Student: What surface does the binder cover on this target, glycerol dehydrogenase from Sporolactobacillus inulinus? Here are the sequences.

Target: MDSLTMAGISMEIAGSSAPTSGSEHLISHALDTYGSKPQLHGIQVGVATYLMSKVQDHRYERITKVLQDTGFFTFAKSAGMTIADFDMAIDRAPEMKPMRCTYLHQAEYRDRAHHILHEDPILQDILL

Starting binder: SKHMSRLKRIAKEVKAEGLPESLAEVIRLYVNVGLVKAENEKDPEEKASVKRLGKEVFEILDQ

Computed backbone of the complex, before any changes:
Amino acid sequence: MDSLTMAGISMEIAGSSAPTSGSEHLISHALDTYGSKPQLHGIQVGVATYLMSKVQDHRYERITKVLQDTGFFTFAKSAGMTIADFDMAIDRAPEMKPMRCTYLHQAEYRDRAHHILHEDPILQDILL
Amino acid sequence: SKHMSRLKRIAKEVKAEGLPESLAEVIRLYVNVGLVKAENEKDPEEKASVKRLGKEVFEILDQ
Repeated sequence: MDSLTMAGISMEIAGSSAPTSGSEHLISHALDTYGSKPQLHGIQVGVATYLMSKVQDHRYERITKVLQDTGFFTFAKSAGMTIADFDMAIDRAPEMKPMRCTYLHQAEYRDRAHHILHEDPILQDILL
Repeated sequence: SKHMSRLKRIAKEVKAEGLPESLAEVIRLYVNVGLVKAENEKDPEEKASVKRLGKEVFEILDQ
């Protein structure tokens, strides 16, 4: 994937969020609101989905295979998102929808997400 | 069009296996990238194929 194709993608923005949102969508909201370098929704949500699959230990291998088969991790690496922004987004995710009860509304899962963010080889490779 | 055909297969798998809707959002991103690239495609048969396959992927994801 090249930088021109990323610049041309605007069609996903409006349909991004609410009816299916879990913690991965709240991460994307926080990145949009507070992040140093907002990216397209699909990129942010793809990285967040990978992270949350490990946090929840839910279908991680299968989800990773889909992301690998689409070439997502190479694509996400070119976006230049940072570990620091994801640390921030994990902490702020509950603020984005304070009335919900998602995994990231629970301190245990935020702690787990922070740990995985700093330990996972794929995340360490694709994030600055 | 090989890339779009692969996305179609993956889209079917994502829907059939009940994988997170956020993965469908990733696939939509790739379809849209392919559609943007197709606007510059000089072969009209390839351009039409990419557009047709992209529409089919969206239809699968919208099920």

Tutor: It covers a mostly helical patch. The target's I63, V66, L67, F72 and F75 form a hydrophobic stretch, bordered by R59, R62, D69 and T70, with H25 and H41 nearby. The binder meets it with its first two helices and the loop between them. All structures and binding changes here are computed, and none is measured.

Student: What happens with the binder replacements L23F and L29A together?

Tutor: The modelled interaction gets much weaker. On helix 2, L23 sits against the target's T49, I63, V66 and L67, and L29 against I9, G42, I43 and F75. The variant cannot be placed reliably, so its contacts are unknown. Phenylalanine may crowd one site, or alanine may underfill the other. The starting design remains the current lead.

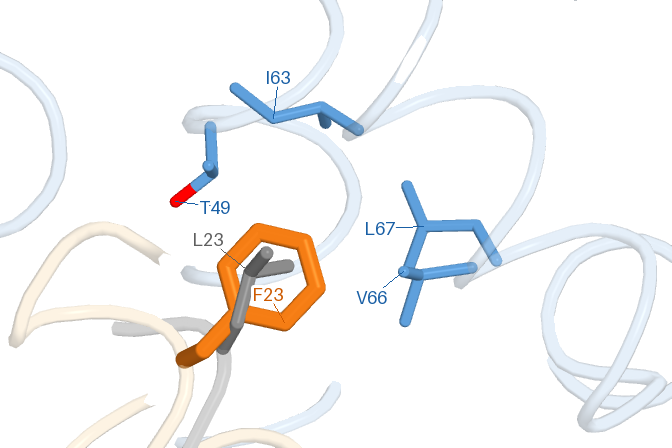
L23F is shown with the target's T49, I63, V66 and L67, with the old side chain gray, the new one orange and target residues blue. Dashes in these pictures mark polar contacts in a single prediction; some don't hold up in repeat predictions, and the text doesn't count them.

Student: What about E17Q, in helix 1?

Tutor: That design is far less likely to bind, by the model. E17 forms salt bridges with the target's R59 and R62. Glutamine still hydrogen bonds to R59, including through the backbone, but has no charge to pair with the arginines. The binder's R6 gains a hydrogen bond to the target's D69 backbone, which apparently cannot compensate.

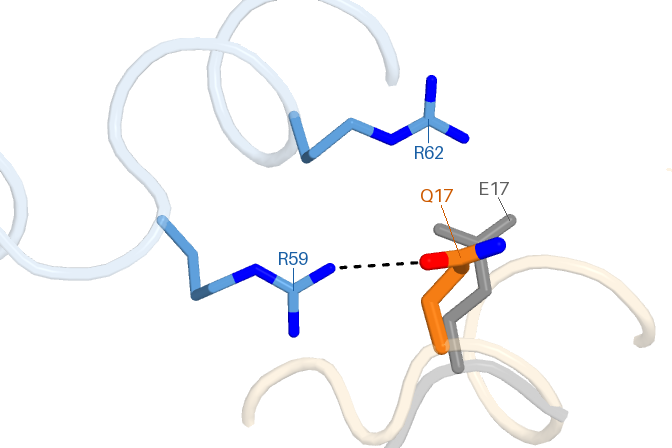
E17Q is shown beside the target's R59 and R62.

Student: And I10V, in the same helix?

Tutor: The modelled interaction weakens. I10 rests against the target's D69 and T70, while valine, a carbon smaller, reaches only T70. The extra reach seems useful.

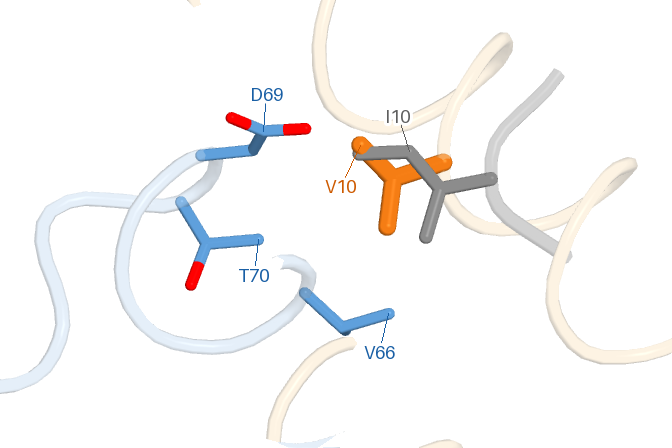
I10V is shown with the target's V66, D69 and T70.

Student: How does E25L fare, on helix 2?

Tutor: By the model, it is less likely to bind. E25 hydrogen bonds to the target's H25 and H41. Leucine cannot make those bonds and leans on the target's V45 instead, probably a poor trade beside these polar histidines.

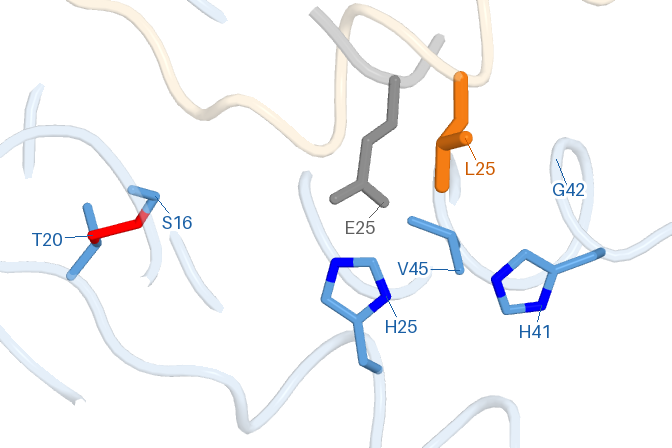
E25L is shown with target residues including H25, H41 and V45.

Student: What do L23Y and L29M do together?

Tutor: They make the modelled interaction far weaker, and no dependable bound arrangement emerges. Methionine keeps position 29 hydrophobic, while tyrosine puts a bulky ring where L23 meets the target's I63, V66 and L67. Both designs with a ring there fare badly, which suggests crowding, but each also changes L29.

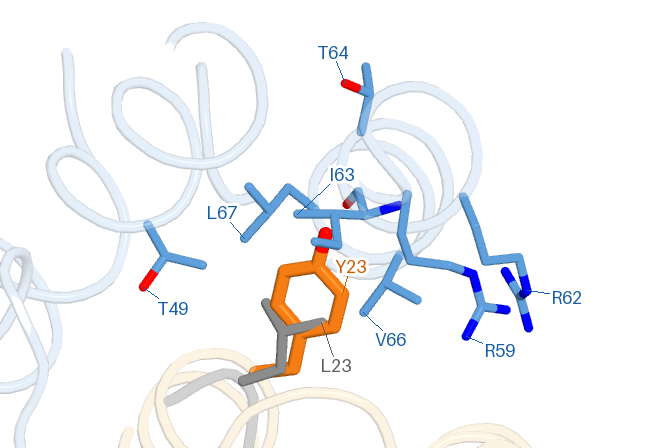
L23Y, laid onto the earlier design's pose, is shown with target residues including T49, I63, V66 and L67.

Student: What about R28K?

Tutor: The modelled interaction is essentially unchanged. Neither side chain at this helix 2 position holds a lasting contact with the target, and the positive charge is preserved. Elsewhere, the binder's R6 bonds to the target's D69 backbone and the binder's Y30 no longer lies against F72. The starting design is still the current lead.

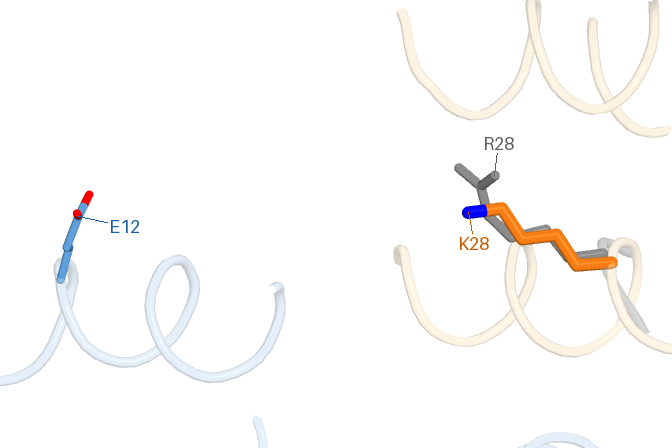
R28K is shown with the target's E12.

Student: Suppose V14E comes with L19S?

Tutor: The design is much less likely to bind, by the model, and its position on the target becomes uncertain. V14 in helix 1 covers the target's V66, and L19 in the loop lies along R59 and R62, whose long stems offer nonpolar surface. A charged glutamate and a small serine plausibly lose that packing, though their effects cannot be separated.

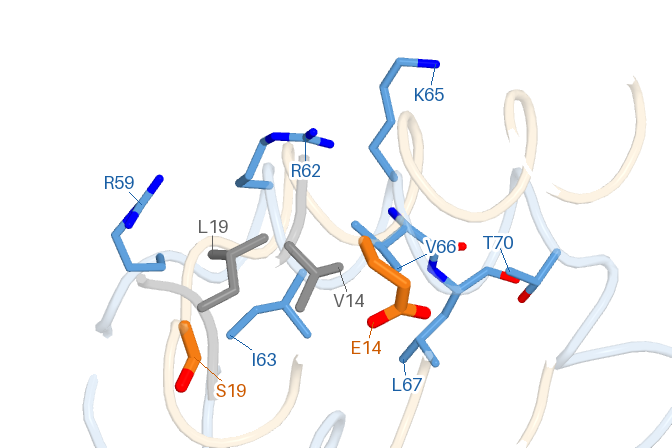
L19S and V14E, laid onto the earlier design's pose, are shown with target residues including R59, R62 and V66.

Student: And H3F with V36K?

Tutor: The modelled interaction gets stronger, and this design becomes the current lead. H3 in helix 1 has no regular partner on the target, whereas phenylalanine reaches T70. Position 36, on helix 2, makes no sustained contact as valine or lysine. The binder's L29 also picks up the target's L40. Added nonpolar contact may help, but neither replacement can take the credit alone.

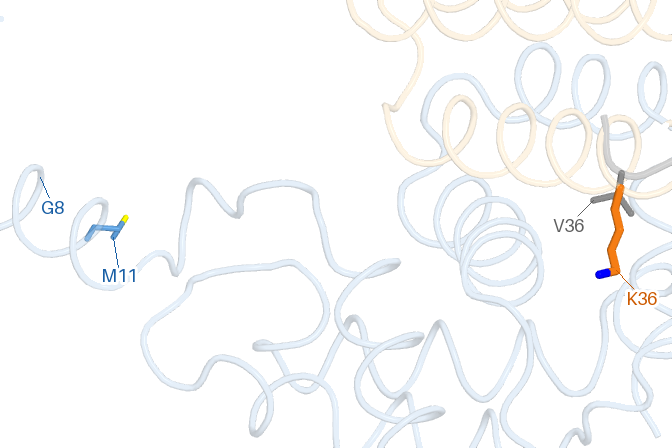
V36K is shown with the target's G8 and M11.

Student: What does V26T do to the current lead?

Tutor: It weakens the modelled interaction sharply. V26 on helix 2 nestles against the target's L67 and F72. Threonine keeps F72 and hydrogen bonds to the G42 backbone, but loses L67. Among other shifts, the binder's I10 and L23 lose the target's D69 and T49, respectively. Since threonine is about the size of valine, the likely problem is its hydroxyl in a hydrophobic site.

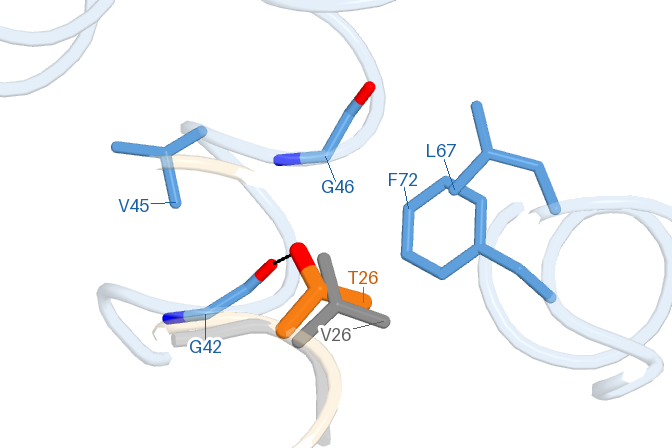
V26T is shown with target residues including G42, L67 and F72.

Student: How about Y30M, further along that helix?

Tutor: This design is more likely to bind, by the model, and takes over as the current lead. Y30 hydrogen bonds to the target's backbone at T70, G71 and F72, and touches T70 and F75. Methionine gives up those bonds but lies against T70, G71, F72 and F75. The binder's L7 now reaches T70, V33 reaches F75, and L29 exchanges L40 for F72. A flexible nonpolar chain may let the surfaces settle together better.

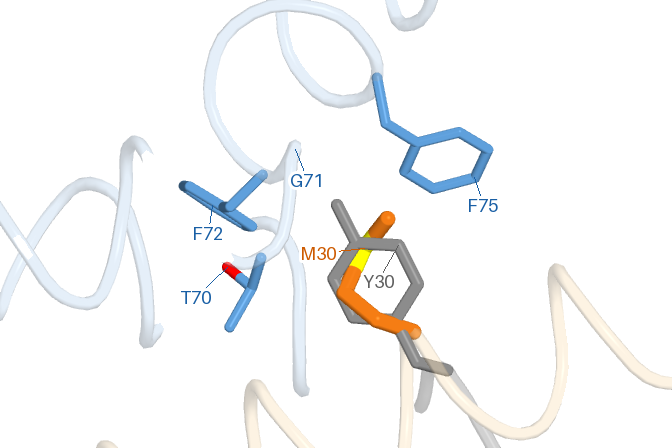
Y30M is shown with the target's T70, G71, F72 and F75.

Student: What comes of I27Y, also on helix 2?

Tutor: The modelled interaction becomes much weaker. I27 only grazes the target's T70, while tyrosine presses against V66 and T70. Meanwhile the binder's L23 loses V66 and M30 loses G71. The ring seems to make its contacts at its neighbours' expense.

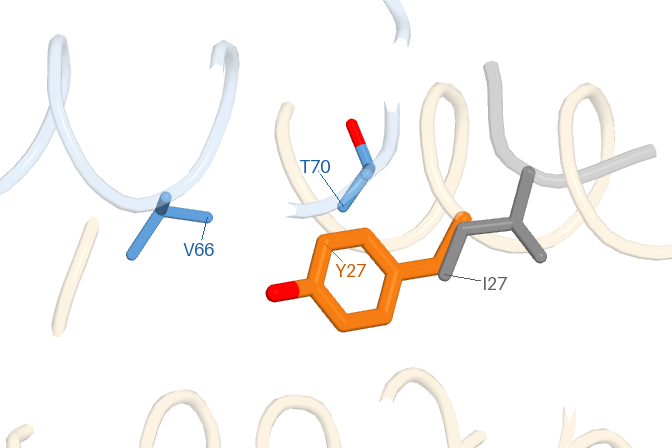
I27Y is shown with the target's V66 and T70.

Student: And F3R?

Tutor: The design is about as likely to bind, by the model, so the current lead keeps F3. By now F3 merely brushes the target's T70, and arginine finds no lasting partner. The ring appears dispensable in this setting, which cautions against crediting it with the earlier gain.

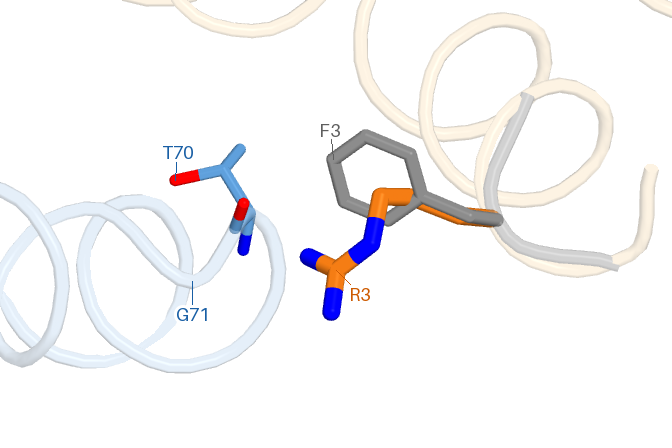
F3R is shown with the target's T70 and G71.

Student: What happens when P20I is paired with M30S?

Tutor: The pair makes binding far less likely, by the model. P20 in the loop touches the target's I63, and isoleucine loses that contact. Serine hydrogen bonds to the target's T70 backbone but gives up methionine's packing from T70 to F75. The binder's E17 also loses its bonds to R59, and L19 slips off R62. A reshaped loop, an underfilled site at 30, or both could be responsible.

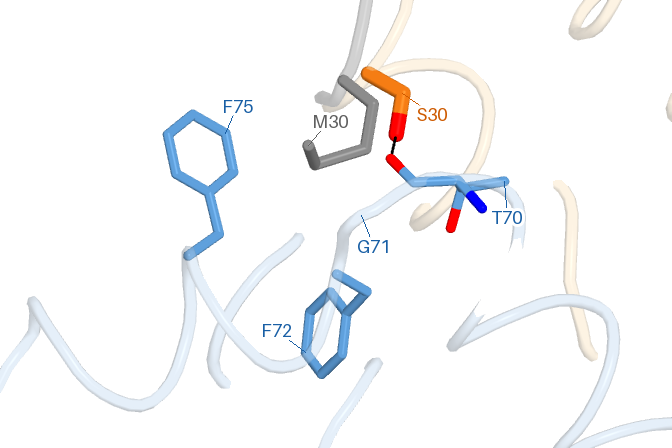
M30S is shown with the target's T70, G71, F72 and F75.

Student: How do I27H and M30L fare together?

Tutor: The modelled interaction is weaker. H27 only skims the target's V66 and T70. L30 retains T70, F72 and F75 but misses G71. Branched leucine may fit less well than methionine, or the polar histidine ring may be unwelcome; this design cannot distinguish the two.

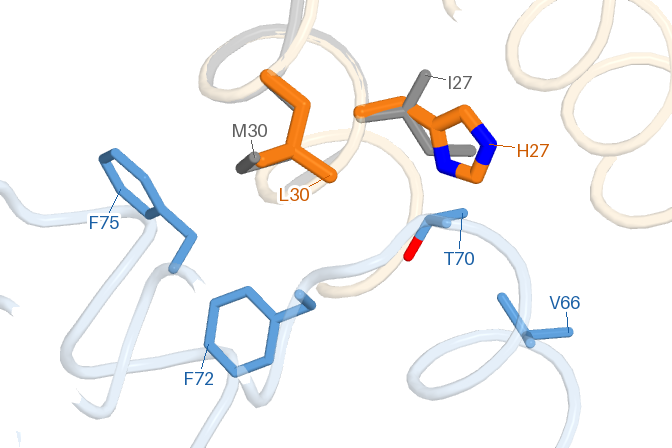
M30L and I27H are shown with the target's V66, T70, F72 and F75, with the old binder laid onto the new pose.

Student: What about P20Q alone?

Tutor: It leaves the modelled interaction much as it is, and the current lead stands. Proline's contact with the target's I63 gives way to light touches on E24, T49, H58 and I63. The loop apparently does not require proline.

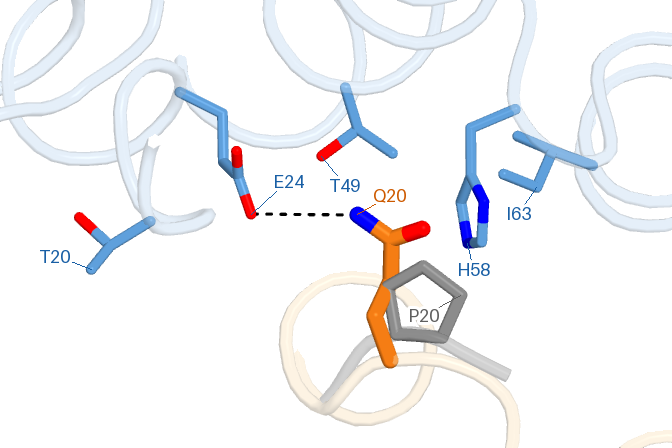
P20Q is shown with target residues including E24, T49, H58 and I63.

Student: And R6Q, in helix 1?

Tutor: By the model, binding is no more or less likely, so it is not carried forward. R6 has only a glancing contact with the target's D69, and glutamine hydrogen bonds to that residue's backbone. An exposed bond may add little, because water can supply one too.

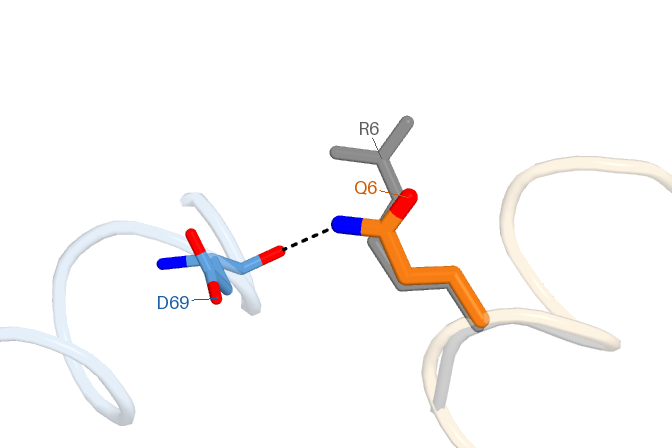
R6Q is shown beside the target's D69.

Student: What do L19D and P20T do in the loop?

Tutor: Together they weaken the modelled interaction. Aspartate hydrogen bonds to the target's H58 in place of leucine's packing along R59 and R62, and threonine loses I63. The binder's E17 drops its backbone bond to R59, while S22 switches its hydrogen bond from the target's T49 to E24. Losing leucine is a plausible cause, as position 20 tolerates glutamine, but threonine is never tested alone.

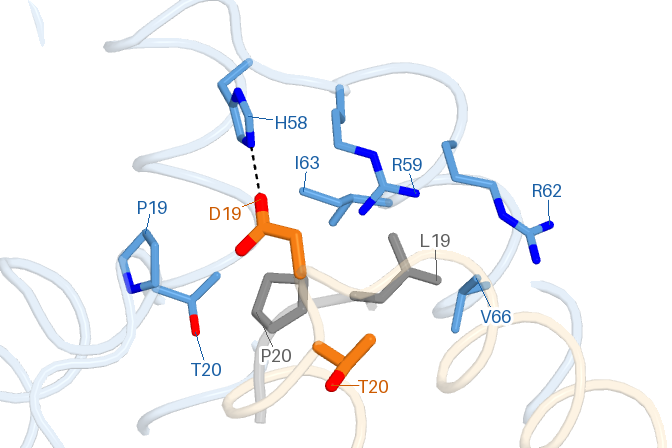
L19D and P20T are shown with target residues including H58, R59, R62 and I63.

Student: How does S5E fare?

Tutor: There is no real change in the modelled interaction. Neither serine nor glutamate engages the target from this helix 1 position, so the added charge probably just meets solvent. The current lead stays.

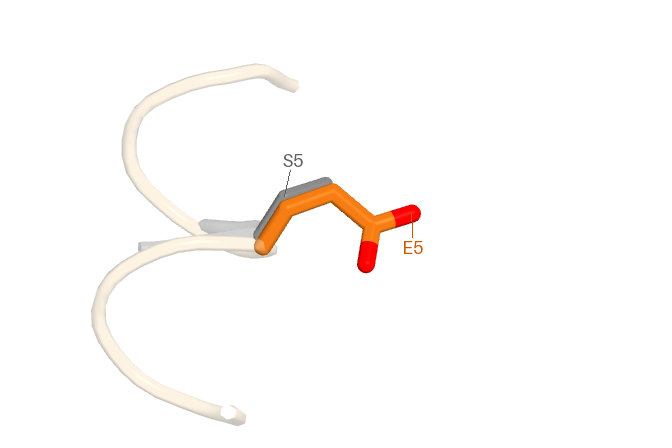
S5E is shown with no target residue close enough to be drawn.

Student: Which design is best overall?

Tutor: The one carrying H3F, V36K and Y30M. Its interface is predicted with confidence, and it is far more likely to bind than the starting design, by the model.

Final binder: SKFMSRLKRIAKEVKAEGLPESLAEVIRLMVNVGLKKAENEKDPEEKASVKRLGKEVFEILDQ

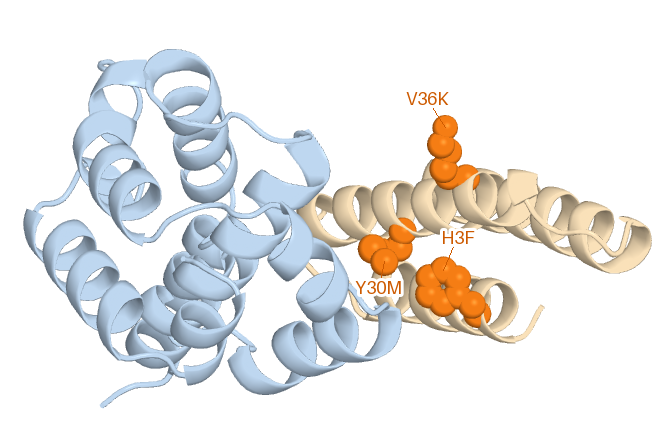
The whole final complex is shown with the target pale blue, the binder pale orange and the side chains that differ from the start as orange spheres.

Student: So what does this target want from a binder?

Tutor: The predictions favor a closely fitted nonpolar face on helix 2: valine at 26 against the target's L67 and F72, and flexible methionine at 30 across T70, G71, F72 and F75. On helix 1, they prefer isoleucine to valine at 10. They also support keeping the binder's V14, L19, L23 and L29 on the surface running from the target's R59 to F75, though that evidence comes only from paired replacements.

Around this face, they favor glutamate at 17 for the target's R59 and R62, and at 25 for its H25 and H41. Binder positions 3, 5, 6, 20 and 28 each accept an alternative with little predicted effect.

The predictions argue against neutralizing E17, making position 25 hydrophobic, putting a hydroxyl at 26, or adding a bulky ring at 27 and probably 23. Here, a new hydrogen bond is not expected to make up for lost nonpolar packing.